The surface at issue here lies on an AAA domain-containing protein from Oxalobacteraceae, where two helical stretches offer a hydrophobic patch rimmed by polar and charged side chains. An 80-residue minibinder covered it with its second helix. All the structures and binding effects that follow came from computation rather than measurement.

The target: MSPPKTAGTRNKADIVAVIGASGTGKSSYIKGELLKKFPRLLVWSPLEETDDYAGFSSGVVVRGKISELVAQVQTGTKAIVYVPTGDAAAVKLQFDRFCRIAWEMEPATKLLVEELSGVTMPSWSPPAWRKLSTAGRHRGLTIIGVAQRPANIDKDFMGNCTEVRCYRVNYDNDAKVMADVLRLQTAYAPGATGKTVAKKGMDQLRELPNFHFFHKNPDLSVRRGINKSL

The starting binder: MTDEEKLAKLAEIYRLVKRLLKAFQANPTPKNRRRFKLAGARADFFAQDHGINEVDEAIHDENAEIDVDAAVERYRRLLQ

Co-folded model of the target and the binder:
Amino acid sequence: MSPPKTAGTRNKADIVAVIGASGTGKSSYIKGELLKKFPRLLVWSPLEETDDYAGFSSGVVVRGKISELVAQVQTGTKAIVYVPTGDAAAVKLQFDRFCRIAWEMEPATKLLVEELSGVTMPSWSPPAWRKLSTAGRHRGLTIIGVAQRPANIDKDFMGNCTEVRCYRVNYDNDAKVMADVLRLQTAYAPGATGKTVAKKGMDQLRELPNFHFFHKNPDLSVRRGINKSL
Amino acid sequence: MTDEEKLAKLAEIYRLVKRLLKAFQANPTPKNRRRFKLAGARADFFAQDHGINEVDEAIHDENAEIDVDAAVERYRRLLQ
Repeated sequence: MSPPKTAGTRNKADIVAVIGASGTGKSSYIKGELLKKFPRLLVWSPLEETDDYAGFSSGVVVRGKISELVAQVQTGTKAIVYVPTGDAAAVKLQFDRFCRIAWEMEPATKLLVEELSGVTMPSWSPPAWRKLSTAGRHRGLTIIGVAQRPANIDKDFMGNCTEVRCYRVNYDNDAKVMADVLRLQTAYAPGATGKTVAKKGMDQLRELPNFHFFHKNPDLSVRRGINKSL
Repeated sequence: MTDEEKLAKLAEIYRLVKRLLKAFQANPTPKNRRRFKLAGARADFFAQDHGINEVDEAIHDENAEIDVDAAVERYRRLLQ
């Protein structure tokens, strides 16, 4: 039997994007698959009242006090959910500090960052996020970035992702970004005749039913699927 | 938190930084470096959470010697 030469690399730290409009299936994928097991979990959760990562993970909630986040890390708390407070500038500062802490987490730690569009822009991100999202996998970290509006988040994160899970996106600019990432610029109609209808990748993304997705694997293959049923 | 409570907490954090720095200097493993770096960050962030934005370079310097009493006295003046 041949050794599975890719098995070990697929189990390494990854940079994962989870993209899609609200209610499309992101949460069930994150909670049911990406976070099914975690030796350690750190969550940036600006919408925790809705997302409830603390209830899911039995995690400790830290609100607005970044030094208390470090205290929880130091005590060995398995799952920590950080909820930022204050205006946009304060939130971005807290996010940079959060990323500085995340950089120092032990190998195999999973880092979940919700609402990336609140803390990054297409051509800018906080310095510690840039370092984390480009080099964090070399420290054994799994980095999961979540966004509804991929056109509004930093391009470097999207370019560094080893895996992309994309649910329905509603706006033209978001659909264009994801069609490019997923290489869905043309669609094919199997069994078509001279009246073949090439459905643009943007339309495929905007027309996805809830819980349907496109997934880009580390080997760059792309597949369509449906979330696993309960 | 009163100022005296803030200073007592900072002293506690600084004693941790000093302990972890000495552990790293004695045995410079990646784990010991991470523990030192996190403790230094905690001190900065705690001070910043209470309005003190000045960075103390000694708690980030792998070659430093940390004087906890001097640090607490510096923070006492900054809180005023």

At the outset, binder Leu38 and Phe45 lay against target Val70 and Ile101. Each variant was built on the best design so far, which we will call the parent sequence.

## Position 46

We began with binder Phe46 to Leu, replacing a ring that rested on target Ser67. For this variant, predicted association was favored over the parent sequence, and the change was kept. Leu46 made no lasting contact, but the binder shifted, and its Arg34 gained a salt bridge to target Glu106. The benefit may have come from that repositioning.

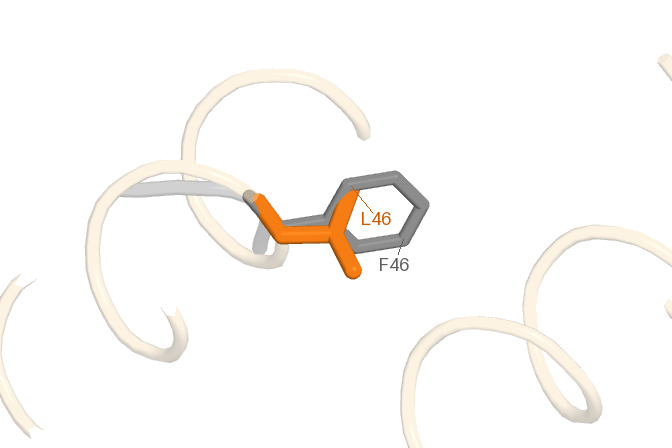
Phe46 to Leu, with the old binder laid onto the new pose, the old side chain gray and the new orange; target residues, blue elsewhere, are too distant to appear. Only one of the repeated predictions is pictured each time, with dashes for its possible hydrogen bonds; the description keeps to bonds found in a majority of the models.

## Positions 48 and 49

Next came Gln48 to Arg and Asp49 to Ser. In the shifted pose, both original residues held target Arg97, by a hydrogen bond and a salt bridge respectively. Predicted binding was far worse, with no reliable placement of the binder. Removing an acid and adding a positive charge beside an arginine plausibly turned attraction into repulsion.

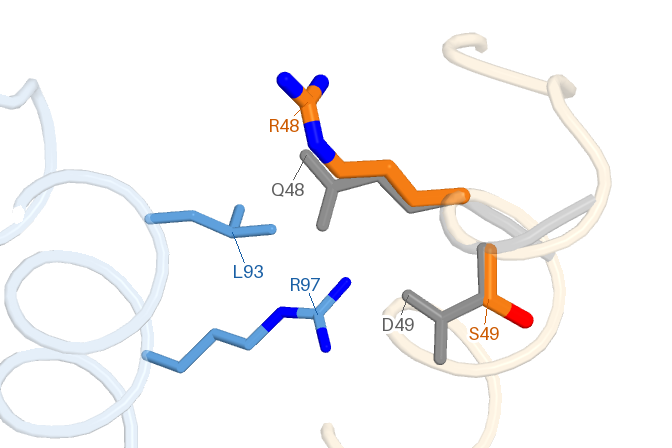
Gln48 to Arg and Asp49 to Ser, laid onto the earlier pose near target Leu93 and Arg97.

## Positions 35 and 49

Arg35 to Tyr altered a residue that grazed target Gln74, while Asp49 to Leu replaced the partner of target Arg97. The pair was predicted to make a far poorer binder. Its pose was uncertain, though the missing acid was again a suspect.

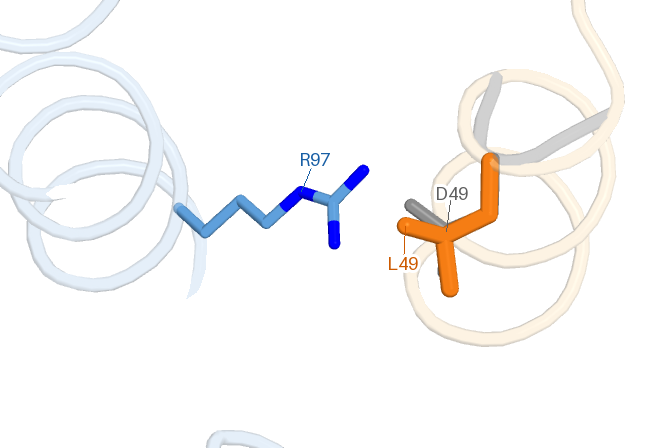
Asp49 to Leu, laid onto the earlier pose beside target Arg97.

## Positions 34 and 41

Arg34 to Tyr came with Ala41 to Asp. The arginine had touched target Val73 and Glu104 and paired with Glu106; the alanine had just reached Arg100. Following these changes, the modelled complex showed greatly impaired binding and no dependable pose. A lost salt bridge or an acid near the hydrophobic patch could have been responsible.

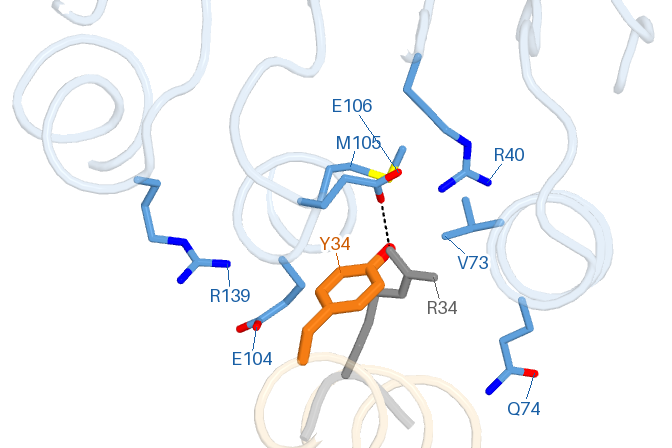
Arg34 to Tyr, with target residues including Val73, Glu104 and Glu106.

## Positions 37 and 48

Lys37 to Arg and Gln48 to Asn replaced a residue resting on target Glu104 and one hydrogen-bonded to target Arg97. This variant was expected to engage the target about as tightly as the parent sequence, and was not kept. Arg37 preserved its contact, while the shorter Asn48 scarcely reached Arg97, suggesting that the hydrogen bond was dispensable.

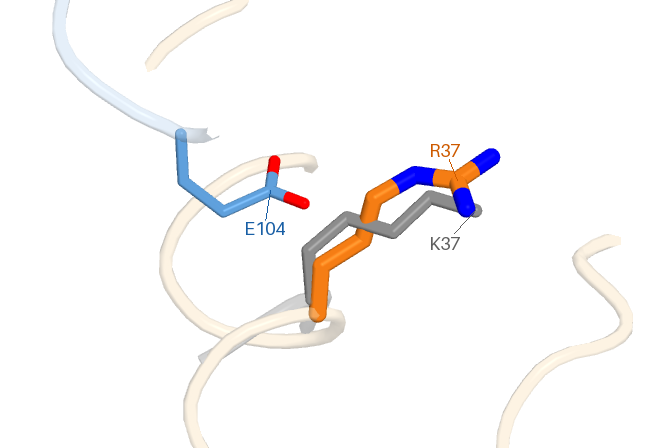
Lys37 to Arg beside target Glu104.

## Position 26

Ala26 to Glu fell in the binder's first helix, at a site without steady target contact. Computed affinity hardly moved, and the parent sequence stood. The glutamate found no partner either.

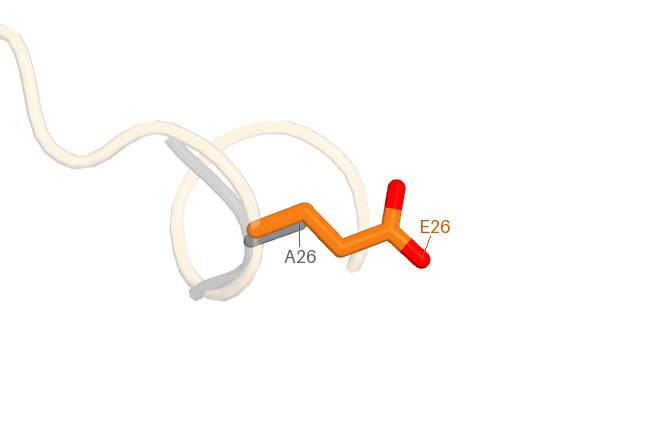
Ala26 to Glu, with no target residue near enough to show.

## Positions 41 and 49

Ala41 to Leu and Asp49 to Glu enlarged two residues, one brushing target Arg100 and the other paired with target Arg97. Predicted association was strongly favored over the parent sequence, and both changes were carried forward.

Leu41 settled against target Arg100 and Ile101. Glu49 lay along target Lys65 and hydrogen-bonded to the backbone of Ile66 and Ser67, as well as to the Ser67 side chain. Leucine probably filled space that alanine left open, while glutamate's extra carbon may have helped it reach the start of a target helix, where exposed backbone amides welcome a carboxylate. We cannot divide the credit between them.

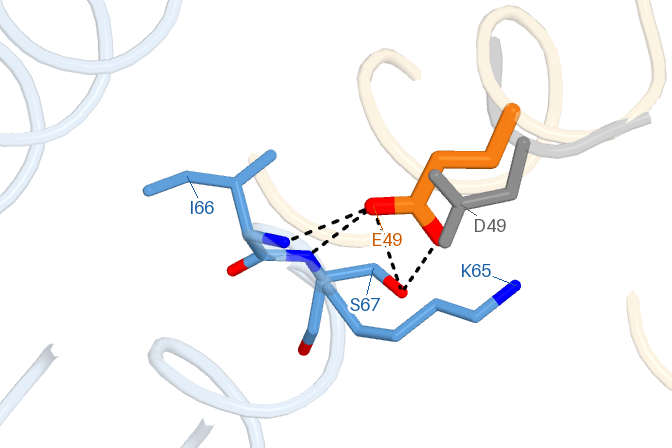
Asp49 to Glu near target Lys65, Ile66 and Ser67, with the old binder laid onto the new pose.

## Positions 34 and 37

Arg34 to Glu and Lys37 to Ile replaced two basic residues lying on target Glu104, with the arginine also touching Glu106. Modelled binding was much worse. Glu34 paired with target Arg139 and Ile37 still met Glu104, but binder Leu41 lost target Ile101. This acidic edge seemed to prefer a positively charged partner.

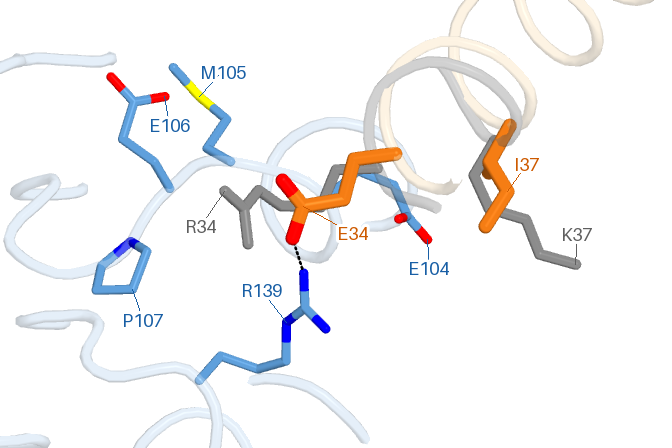
Arg34 to Glu and Lys37 to Ile, with target residues including Glu104, Glu106 and Arg139.

## Positions 9 and 11

Lys9 to Glu and Ala11 to Lys altered first-helix residues with no regular target partner. They were predicted to leave binding essentially unchanged, and were dropped. Both new side chains likewise stayed out of the interface.

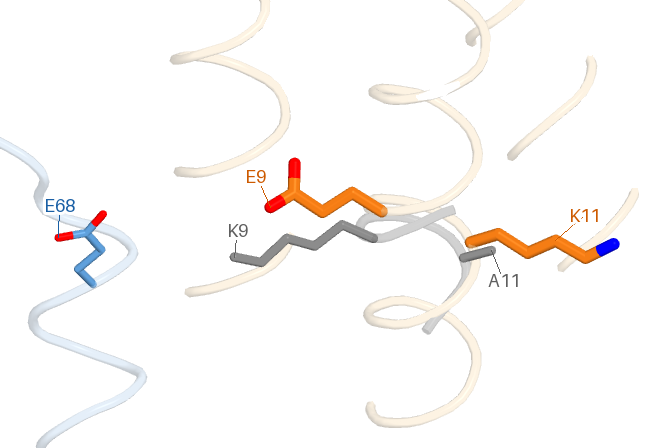
Lys9 to Glu and Ala11 to Lys, with target Glu68.

## Positions 33 and 34

Arg33 to Tyr accompanied Arg34 to Tyr. Only Arg34 had consistently touched the target, at Glu104 and Glu106. The computed complex showed severely impaired binding. Yet Tyr33 reached target Pro3 and Pro4, and Tyr34 met Glu104 and Arg139. These contacts apparently could not make up for the lost positive charge.

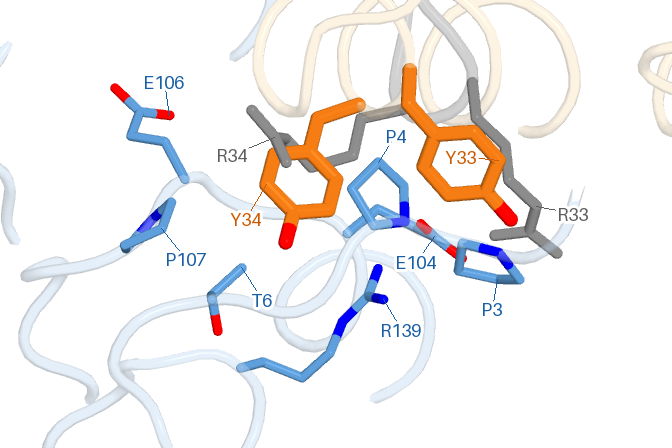
Arg33 to Tyr and Arg34 to Tyr, with target residues including Pro3, Pro4, Glu104 and Arg139.

## Positions 9 and 41

Lys9 to His, outside the interface, was combined with Leu41 to Tyr, where leucine touched target Arg100 and Ile101. The variant was predicted to hold on about as tightly as the parent sequence, which stayed. Tyr41 kept only Arg100, but binder Leu38 picked up Ile101, perhaps compensating.

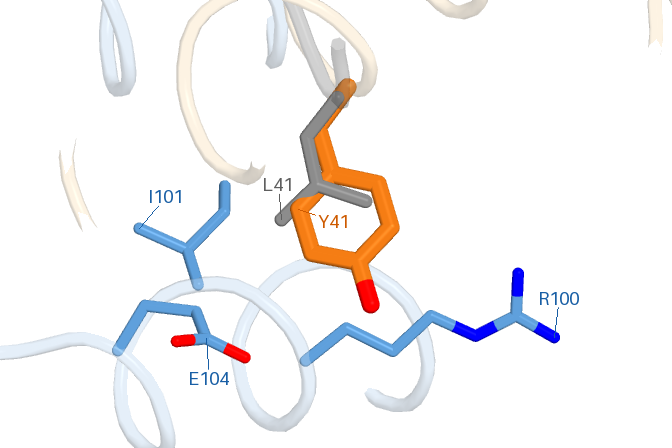
Leu41 to Tyr near target Arg100, Ile101 and Glu104.

## Positions 44 and 46

Asp44 to Glu lengthened an acid that only skimmed target Arg100, and Leu46 to Phe restored the ring where leucine by now rested on target Ser67. Predicted affinity moved upward, and this became the parent sequence.

Glu44 formed a salt bridge with Arg100, whereas Phe46 hardly met Ser67. The acid's longer reach is the likelier explanation, although neither change was tried alone in this setting.

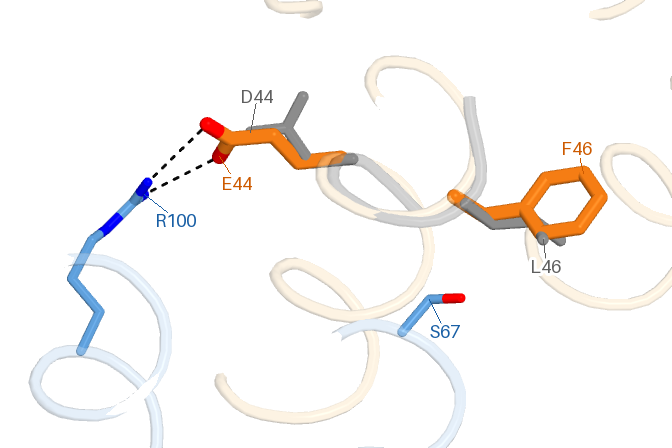
Asp44 to Glu and Leu46 to Phe, with target Arg100 and Ser67.

## Positions 44 and 49

Glu44 to Val and Glu49 to His replaced the acids engaging target Arg100 and the stretch from Lys65 to Ser67. Computed association was heavily disfavored relative to the parent sequence. Neither newcomer maintained a contact, consistent with the acids having served as polar anchors.

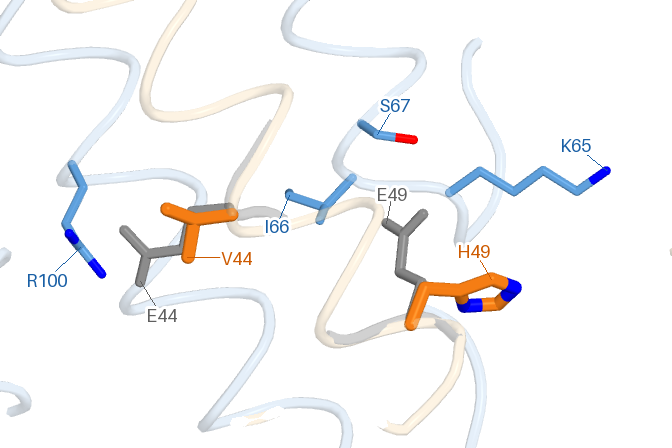
Glu44 to Val and Glu49 to His, with target Lys65, Ile66, Ser67 and Arg100.

## Positions 41 and 42

Leu41 to Glu came with Arg42 to Phe. The leucine had covered target Arg100 and Ile101; the arginine had lain across Val70 and Ala71 and hydrogen-bonded to Gln74. Binding was predicted to be worse.

Glu41 gained a salt bridge to Arg100 but gave up Ile101, while Phe42 met Ser67, Val70 and Ala71 without bonding to Gln74. The new ion pair presumably failed to repay those losses.

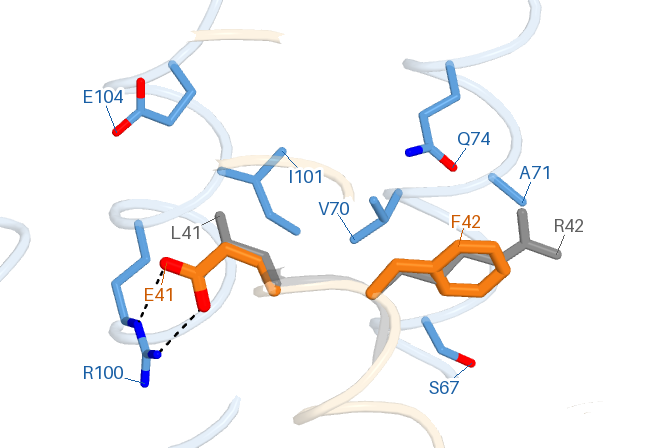
Leu41 to Glu and Arg42 to Phe, with target residues including Val70, Gln74, Arg100 and Ile101.

## Position 39

Ala39 to His enlarged a residue in glancing contact with target Gln74. Against the parent sequence, it was predicted to make a poorer binder. His39 hydrogen-bonded to Gln74, but binder Leu38 traded target Val70 and Val73 for Gln74 and Ile101, and binder Arg42 lost target Ala71. The added bulk may have disturbed its neighbors' fit.

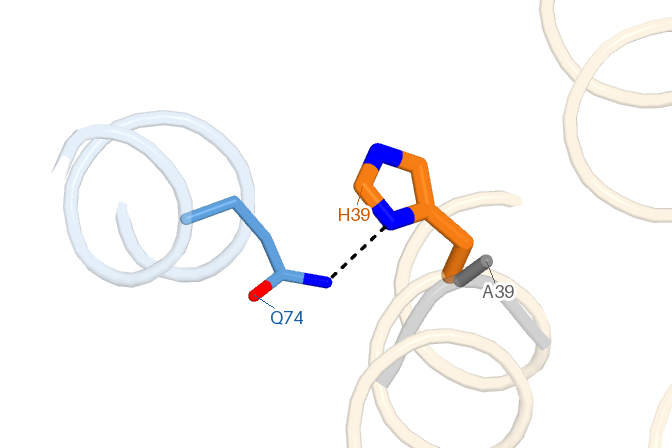
Ala39 to His beside target Gln74.

## Position 16

Leu16 to Lys altered a first-helix residue that just brushed target Gln74. The modelled variant bound about as tightly as the parent sequence and was set aside. Lys16 stayed peripheral, and binder Arg42 lost its hydrogen bond to Gln74 at little apparent cost.

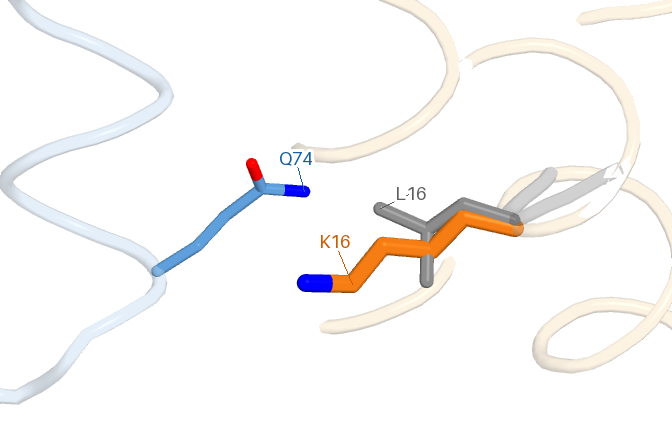
Leu16 to Lys near target Gln74.

## Positions 46 and 48

Phe46 to Trp and Gln48 to Lys replaced a ring grazing target Ser67 and an amide bonded to target Arg97. Expected affinity stayed about level, and neither was kept. Trp46 leaned on Ser67, while Lys48 sat near the like charges of target Arg97 and Arg100. Better packing may have offset repulsion, or both effects may have been small.

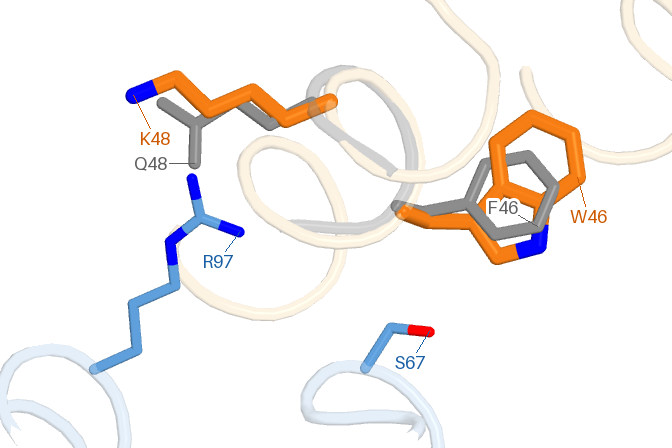
Phe46 to Trp and Gln48 to Lys, with target Ser67 and Arg97.

## Positions 37 and 48 again

Lys37 to Arg, at the contact with target Glu104, was paired with Gln48 to Glu, at the hydrogen bond to target Arg97. Predicted association was on par with the parent sequence, which remained in place. Arg37 retained Glu104, and Glu48 formed a salt bridge with Arg97. Ion pairs at a rim often add little, since water competes for both partners.

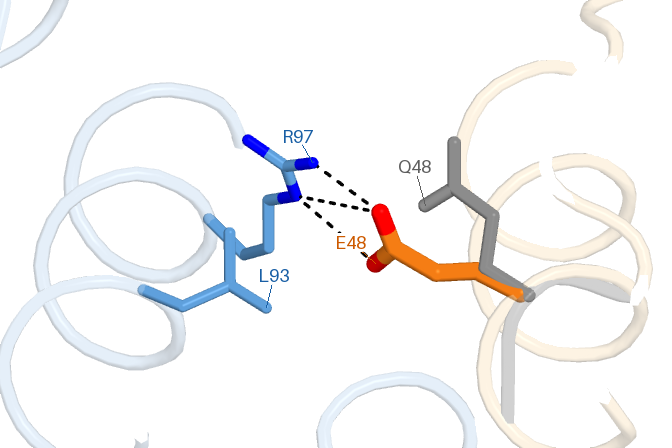
Gln48 to Glu near target Leu93 and Arg97.

## What the predictions favor

The best design differed from the start by Ala41 to Leu, Asp44 to Glu and Asp49 to Glu, and was predicted to bind far better, with a confidently modelled interface.

Its sequence: MTDEEKLAKLAEIYRLVKRLLKAFQANPTPKNRRRFKLAGLRAEFFAQEHGINEVDEAIHDENAEIDVDAAVERYRRLLQ

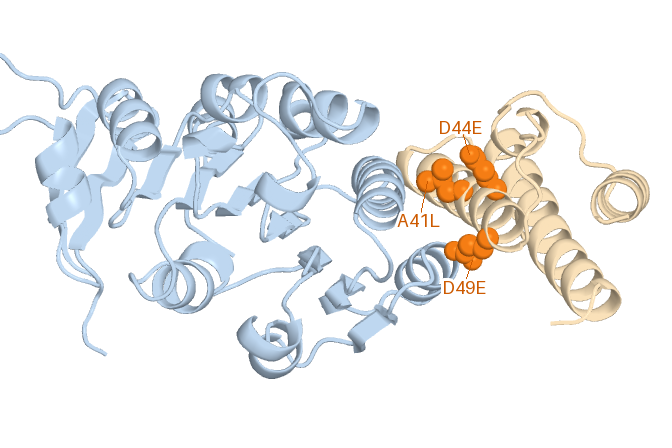
The whole final complex, with the target pale blue, the binder pale orange and the side chains that differ from the start as orange spheres.

So what does this target want? The predictions favor a helix with a hydrophobic center, here Leu38, Leu41 and Phe45, covering target Val70, Val73 and Ile101, with binder Arg42 alongside. Tyrosine appeared acceptable at 41, while the case for Leu38 and Phe45 rests on contacts alone, since neither was varied.

Around that center, they favor glutamate at binder position 49 for the backbone of target Ile66 and Ser67, glutamate at 44 for target Arg100, and arginine at 34, with lysine or arginine at 37, facing the edge formed by target Glu104 and Glu106. Binder positions 46 and 48, and the first-helix sites tried, were more forgiving.

They argue against losing the acid at 49 or the arginine at 34, and against an acid at 41, although each of those warnings came from paired changes. They also favor keeping position 39 small, as a new hydrogen bond there came with disturbed packing and weaker predicted binding.